# Mutating a minibinder against an FkbM family methyltransferase

The surface this binder covers runs from a helix on the target, across the ends of several strands, to a patch of mixed hydrophobic and charged side chains. The target is an FkbM family methyltransferase from Xanthomonadaceae, and the 69-residue binder meets it with two strands, loops and a helix.

Target sequence: MSRRIGAQGHVYAFEPLQVMAEKLRQTLAEERIANVSVQALALGQKDETAEFVIAVDALEYSGLKERIFDSETRVERTKVEVRRLDDVIDNSLPVRYIKIDTEGGEWGVLRGAERILRKWRPFISFEFGANSYAAYNVDPLAVHAFLTGIGYQVMDINRTPLGATEFAESSRRQEVWDYLAVPEMD

Starting binder: MSEELKIDVEVKPYVTEEGSLFIELIKVTNSKGEEVLLSELSDEQMIELSEKVVEKTKEAKKKLKEAKQ

Modelled complex:
């Protein structure tokens, strides 16, 4: 349907917390949005049940690992299902665009999506910063090498191309938080 | 990139009472005002789309924080 992306296009949304996934489904139903499948999963490198950390007074910082919080931040823990994107999306479905905002779990999402990234070459936007990925023991050089190794160019949201060292330094300074991975054509 | 390659991106934020934010891409239109599918966009238009989605997400997050005070 060329006139309405929402009528023929399909969106897969992943919300790790069951209660939040159900609230999102309810909100979408109230808004009459029918083209979204909401799954109560975190995306990651492997299938597992994992602890999800809730930052009580800063919910936007919740995730599978504790971020670097000041000593005044309260946290609660619950269990969530983690799945690989490659294992939950039908391989025959084209994927054009992925947005990743997992508050530190971005590396795991990317690694769990390698088959889709190689096959369908989606454009990717992702948040990435040391304050969120430190708890995941992520090496930003490895993230950059993975993406470039499968034929992506990495840039920040301002379209500045970033080599491995520049990407790692940018992610530690956190002057920008958003990055693009753009598939290379040849 | 010329003006004929520009796109307009309409998004709508959805916020749960616990503060989770979801951004839906409502539609994308080309410079002729026609709705287009993501599969029809050029690489440059996909970069522009990505930038606009991130920008709109940041705007929605900022409004959410202001509303919670």
């Amino acid at each position: 349907m060329s006139r309405r992306i929402g009528a023929q296009g399909h969106v897969y949304a992943f919300e790790p917390l069951q209660v939040m996934a159900e609230k999102l489904r309810q909100t979408l139903a109230e808004e009459r949005i029918a083209n979204v499948s909401v799954q109560a999963l975190a995306l990651g490198q492997k299938d597992e049940t994992a602890e999800f950390v809730i930052a009580v007074d800063a919910l936007e910082y919740s995730g599978l690992k504790e971020r670097i919080f000041d000593s005044e931040t309260r946290v609660e823990r619950t269990k969530v299902e983690v799945r690989r994107l490659d294992d939950v999306i039908d391989n025959s479905l084209p994927v054009r665009y992925i947005k990743i905002d997992t508050e530190g779990g971005e590396w795991g999402v990317l690694r769990g999506a390698e088959r889709i990234l190689r096959k369908w070459r989606p454009f990717i936007s992702f948040e990435f910063g040391a304050n969120s990925y430190a708890a995941y023991n992520v090496d930003p050089l490895a993230v950059h090498a993975f993406l470039t190794g499968i034929g992506y160019q990495v840039m920040d949201i301002n379209r500045t191309p970033l080599g491995a060292t520049e990407f790692a330094e940018s992610s530690r300074r956190q002057e920008v938080w958003d990055y693009l991975a753009v598939p290379e054509m040849d | 990139m010329s003006e004929e390659l520009k796109i307009d991106v309409e998004v709508k934020p959805y916020v749960t009472e616990e503060g989770s934010l979801f951004i839906e891409l409502i539609k994308v239109t080309n410079s002729k005002g026609e709705e287009v599918l993501l599969s029809e966009l050029s690489d440059e238009q996909m970069i522009e789309l990505s930038e606009k989605v991130v920008e709109k997400t940041k705007e929605a997050k900022k409004k959410l924080k202001e509303a919670k005070q």

Nothing here has been made or assayed, so all structures and binding effects are computed. Mutations always refer to the binder. Each variant is built on, and compared with, the baseline: the best design up to that point.

## Y14K and E51D

What do a lysine in the first strand and a shorter acid in the helix do? They are predicted to diminish binding sharply, and the binder cannot be placed reliably. Y14 had rested against target T27, L28, E31 and I33, while E51 touched target I157 and formed a salt bridge with R159. Either mutation could be responsible.

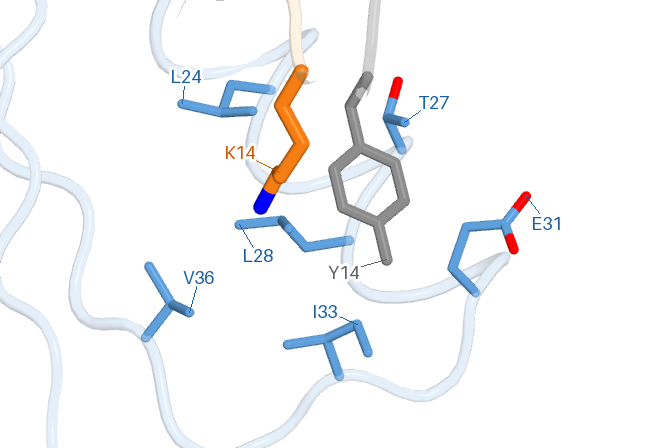
Y14K overlaid on the earlier pose near target T27, L28, E31 and I33, with the old side chain gray, the new one orange and target residues blue. Here and below, any dashes link polar atoms that lie close in one sampled model; the description keeps to bonds found in a majority of the models.

## S20A and K65W

How does the binder respond to alanine at 20 and tryptophan at 65? Predicted affinity is essentially unchanged. Serine grazes target E15 and M20, and alanine grazes M20 and L59. K65 skims target Y61, while tryptophan finds no lasting partner. Both positions seem peripheral.

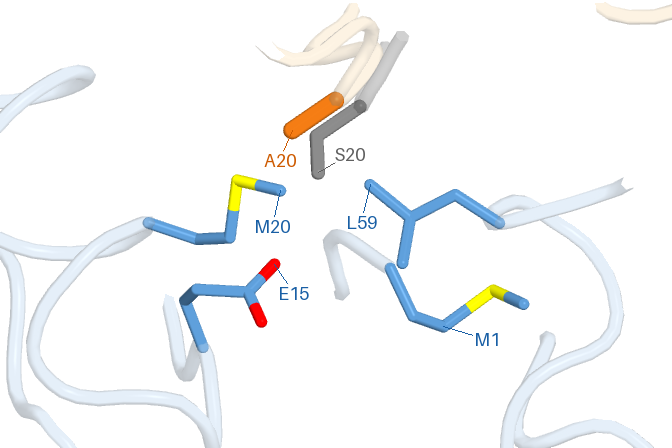
S20A beside target M1, E15, M20 and L59.

## I47E and E48D

What follows from placing glutamate and aspartate side by side in the helix? This variant comes out far behind in the prediction, with no dependable binding geometry. I47 had nestled against target F123, R159 and V182, whereas E48 only brushed R159. A charge in that largely hydrophobic spot is the likelier problem, though neither mutation is tested alone.

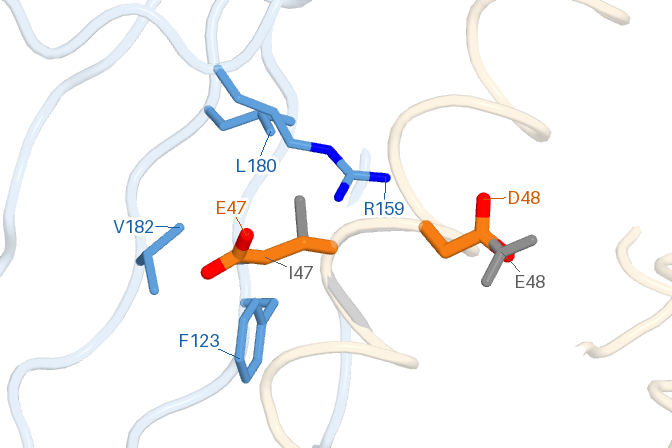
I47E and E48D with target F123, R159, L180 and V182.

## M46Q

How does glutamine compare with methionine at 46? It is expected to reduce affinity greatly, leaving the binder's placement uncertain. M46 lies against target R96, Y97 and F123. Glutamine is similar in length, so the likely cost is a polar amide where two aromatic rings favor a nonpolar neighbor.

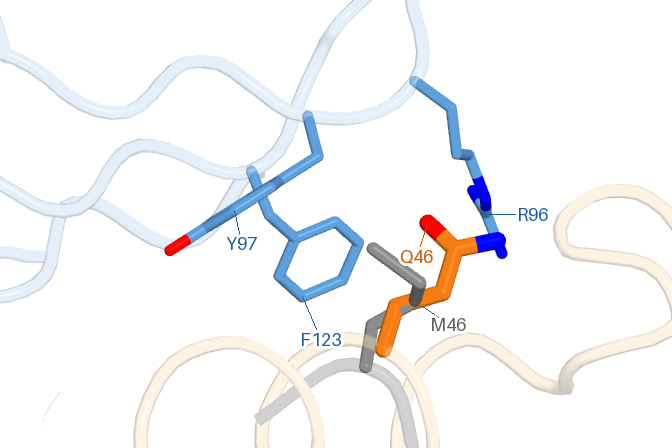
M46Q overlaid on the earlier pose beside target R96, Y97 and F123.

## E35R and V36W

What do arginine and tryptophan do in the loop? The variant scores below the baseline in predicted binding. Neither position holds onto the target before or after, yet the binder shifts. Its E18 gains target V19 and its L21 gains M20 and K23, while its F22 loses target L24 and its V53 loses Y97. The effect appears indirect.

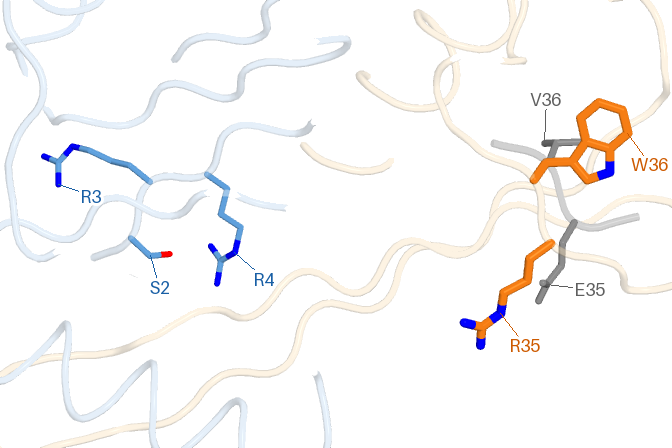
E35R and V36W near target S2, R3 and R4.

## E24P

What happens with proline in the second strand? E24P is predicted to boost binding and joins the baseline. Glutamate only skirted target I33 and N35, and proline has no persistent partner, so local contacts do not explain the gain.

Elsewhere, binder Y14 trades target E31 for L24, binder E18 and L21 reach target V19 and M1 respectively, and binder F22 leaves target L24. Proline restricts the backbone, which may reseat the strands.

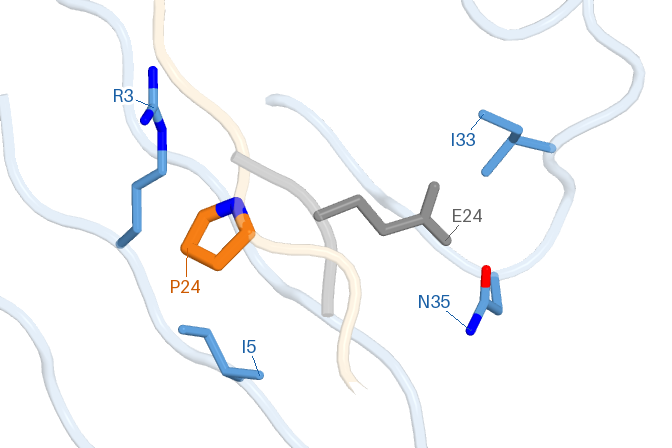
E24P among target R3, I5, I33 and N35.

## V36T and L37Q

What is the effect of two polar loop residues? The prediction is level with the baseline, so neither is kept. Binder position 36 stays clear of the target, and glutamine at 37 leans on target Q8 as leucine did. Binder L49 loses target Y97 without evident cost. This stretch seems to tolerate polarity.

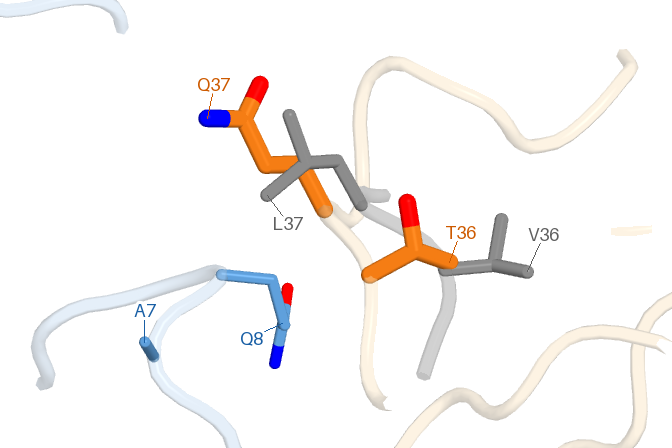
L37Q and V36T near target A7 and Q8.

## E48N and E51K

What comes of replacing two helix acids with an amide and a base? Expected affinity hardly moves, and the baseline stays. Position 48 still just brushes target R159. K51 gives up the salt bridge but keeps contact with target I157 and R159, while binder L21 loses target M1.

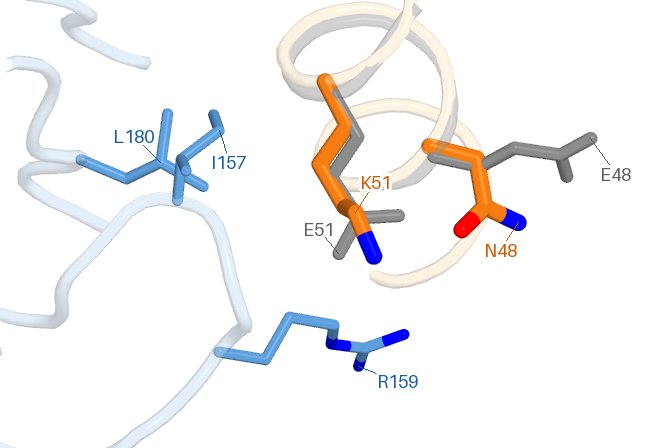
E51K and E48N facing target I157, R159 and L180.

## E51K

What does the lysine do alone? It again ties with the baseline in the prediction and is set aside. K51 touches target I157 but no longer R159. Farther away, binder Y14 gains target L28, while binder E18 and L21 lose some contacts. Since even charge reversal is tolerated, the salt bridge to R159 appears dispensable.

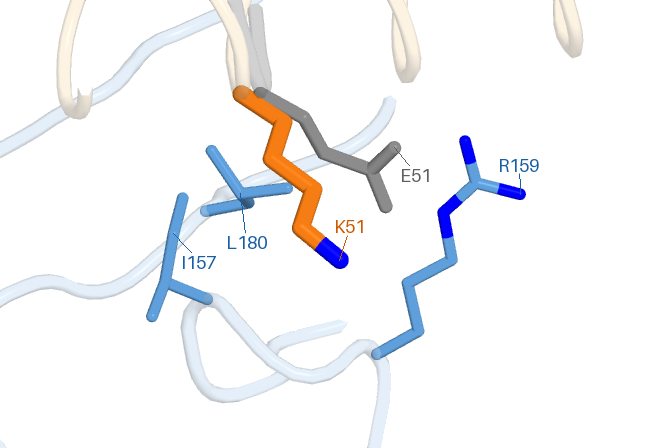
E51K alone, with target I157, R159 and L180.

## P24V and L38A

How do valine in the strand and alanine in the loop fare? Together they are expected to reduce affinity severely. Binder V24 adds a backbone hydrogen bond to target R4. However, L38 had both lain against target R96 and hydrogen-bonded to it through the backbone, and alanine scarcely reaches it. Binder Y14 and L21 also lose partners. Losing the leucine, the proline or both may account for the drop.

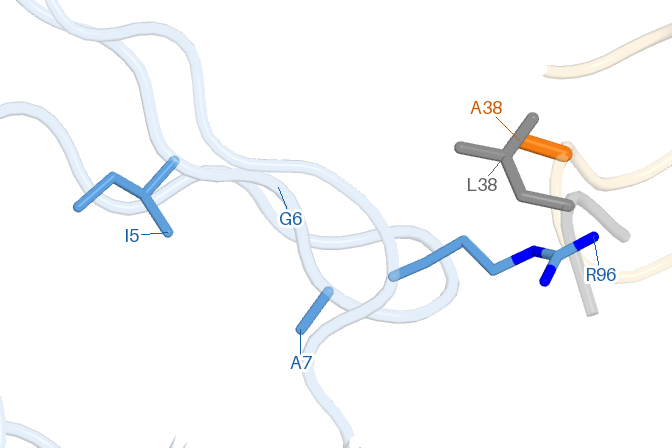
L38A beside target I5, G6, A7 and R96.

## L37F and M46L

What results from exchanging two hydrophobic residues for others? The variant falls far behind in the prediction, and no trustworthy complex emerges. L37 had touched target Q8, and M46 target R96, Y97 and F123. Branched leucine may fit poorly where flexible methionine sat, but the bulky phenylalanine could also contribute.

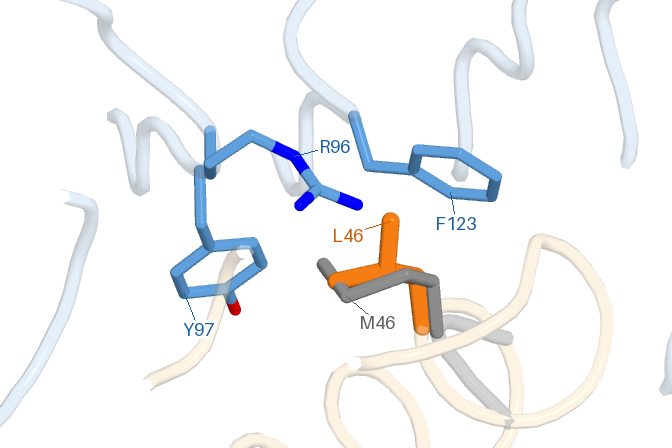
M46L with target R96, Y97 and F123.

## L37V

What does a shorter side chain do at 37? Predicted binding stays about the same, and leucine is retained. Valine loses target Q8 and only grazes A7, suggesting that the Q8 contact adds little.

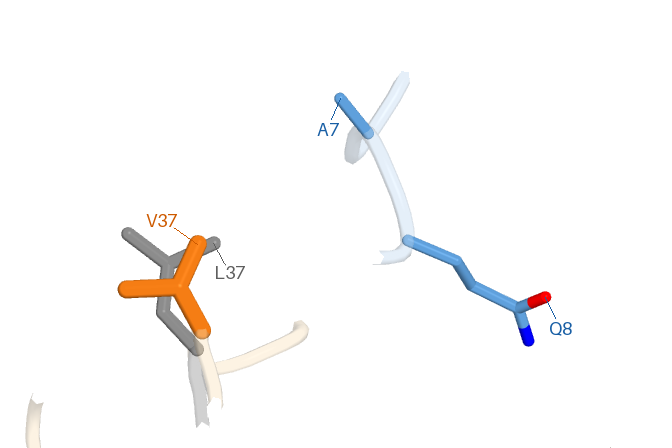
L37V next to target A7 and Q8.

## Y14H and M46Y

How do histidine at 14 and tyrosine at 46 perform? They are predicted to diminish binding drastically, with the docking left unresolved. Y14 had covered target L24 and T27, and M46 the R96, Y97 and F123 cluster. Tyrosine may crowd that cluster. Every variant lacking M46 has fared badly, although histidine's share here is unknown.

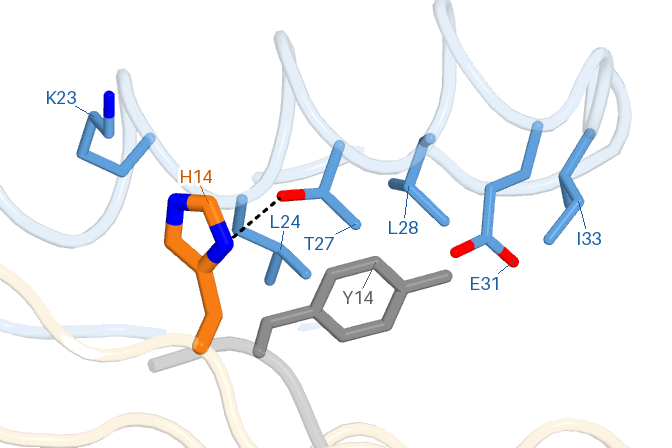
Y14H by target K23, L24, T27, L28, E31 and I33.

## Y14T and E51Q

What do threonine at 14 and glutamine at 51 bring? The pair is expected to enhance affinity, and both enter the baseline. Threonine keeps target L24 and lets go of T27, so a ring is apparently unnecessary here.

Q51 still rests on target R159, replaces the salt bridge with a hydrogen bond, and makes another to the backbone of target I157. An amide can donate hydrogen bonds as well as accept them, which plausibly suits this spot, but the credit cannot be divided between the mutations.

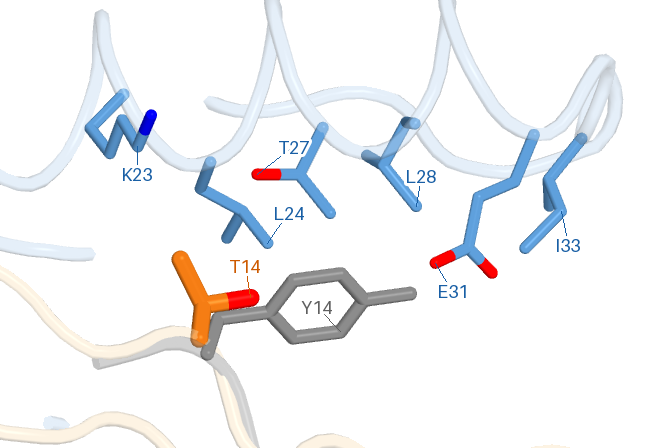
Y14T by target K23, L24, T27, L28, E31 and I33.

## I23L and L41V

What changes with leucine at 23 and valine at 41? The variant comes out ahead in the prediction, and both mutations are carried forward. Binder L23 keeps target R3 and swaps target L24 for V36. V41 preserves the backbone hydrogen bond to target R96, and binder D43 gains a salt bridge to that arginine. A better strand fit or the new charge pair could underlie the gain.

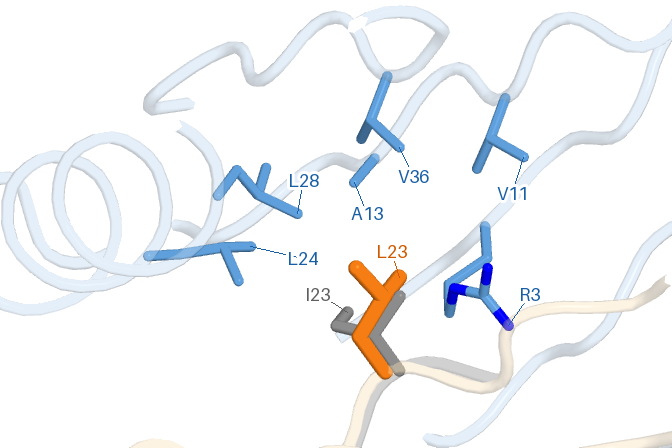
I23L among target R3, V11, A13, L24, L28 and V36.

## What this target wants from a binder

The best design carries Y14T, I23L, E24P, L41V and E51Q, and is predicted to bind far better than the starting one.

Final binder: MSEELKIDVEVKPTVTEEGSLFLPLIKVTNSKGEEVLLSEVSDEQMIELSQKVVEKTKEAKKKLKEAKQ

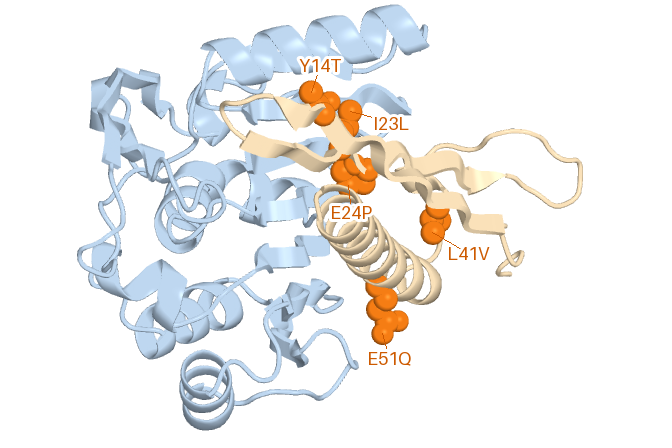
The final complex, with the target pale blue, the binder pale orange and side chains that differ from the start as orange spheres.

The predictions favor a hydrophobic helix face: methionine at 46 against target R96, Y97 and F123, and isoleucine at 47 against F123, R159 and V182. They also favor surrounding target R96 with binder L38, backbone hydrogen bonds from positions 38 and 41, and an acid at 43.

In the strands, the preferred combination is a small threonine at 14, leucine at 23 and proline at 24, which in the final model contacts target R3 and K99. Position 51 needs no negative charge, and glutamine supplies hydrogen bonds there. Salt bridges from binder K12 to target E31, K58 to D178, and K61 to D101 and E127 appear in both the starting and final models, but are never probed.

Binder positions 20, 37, 48 and 65 accept at least some substitutions. The clearest thing to avoid is replacing M46. With less certainty, because they come in pairs, the predictions also disfavor a charge at 47, alanine at 38, lysine or histidine at 14, aspartate at 51, and bulky residues at 35 and 36.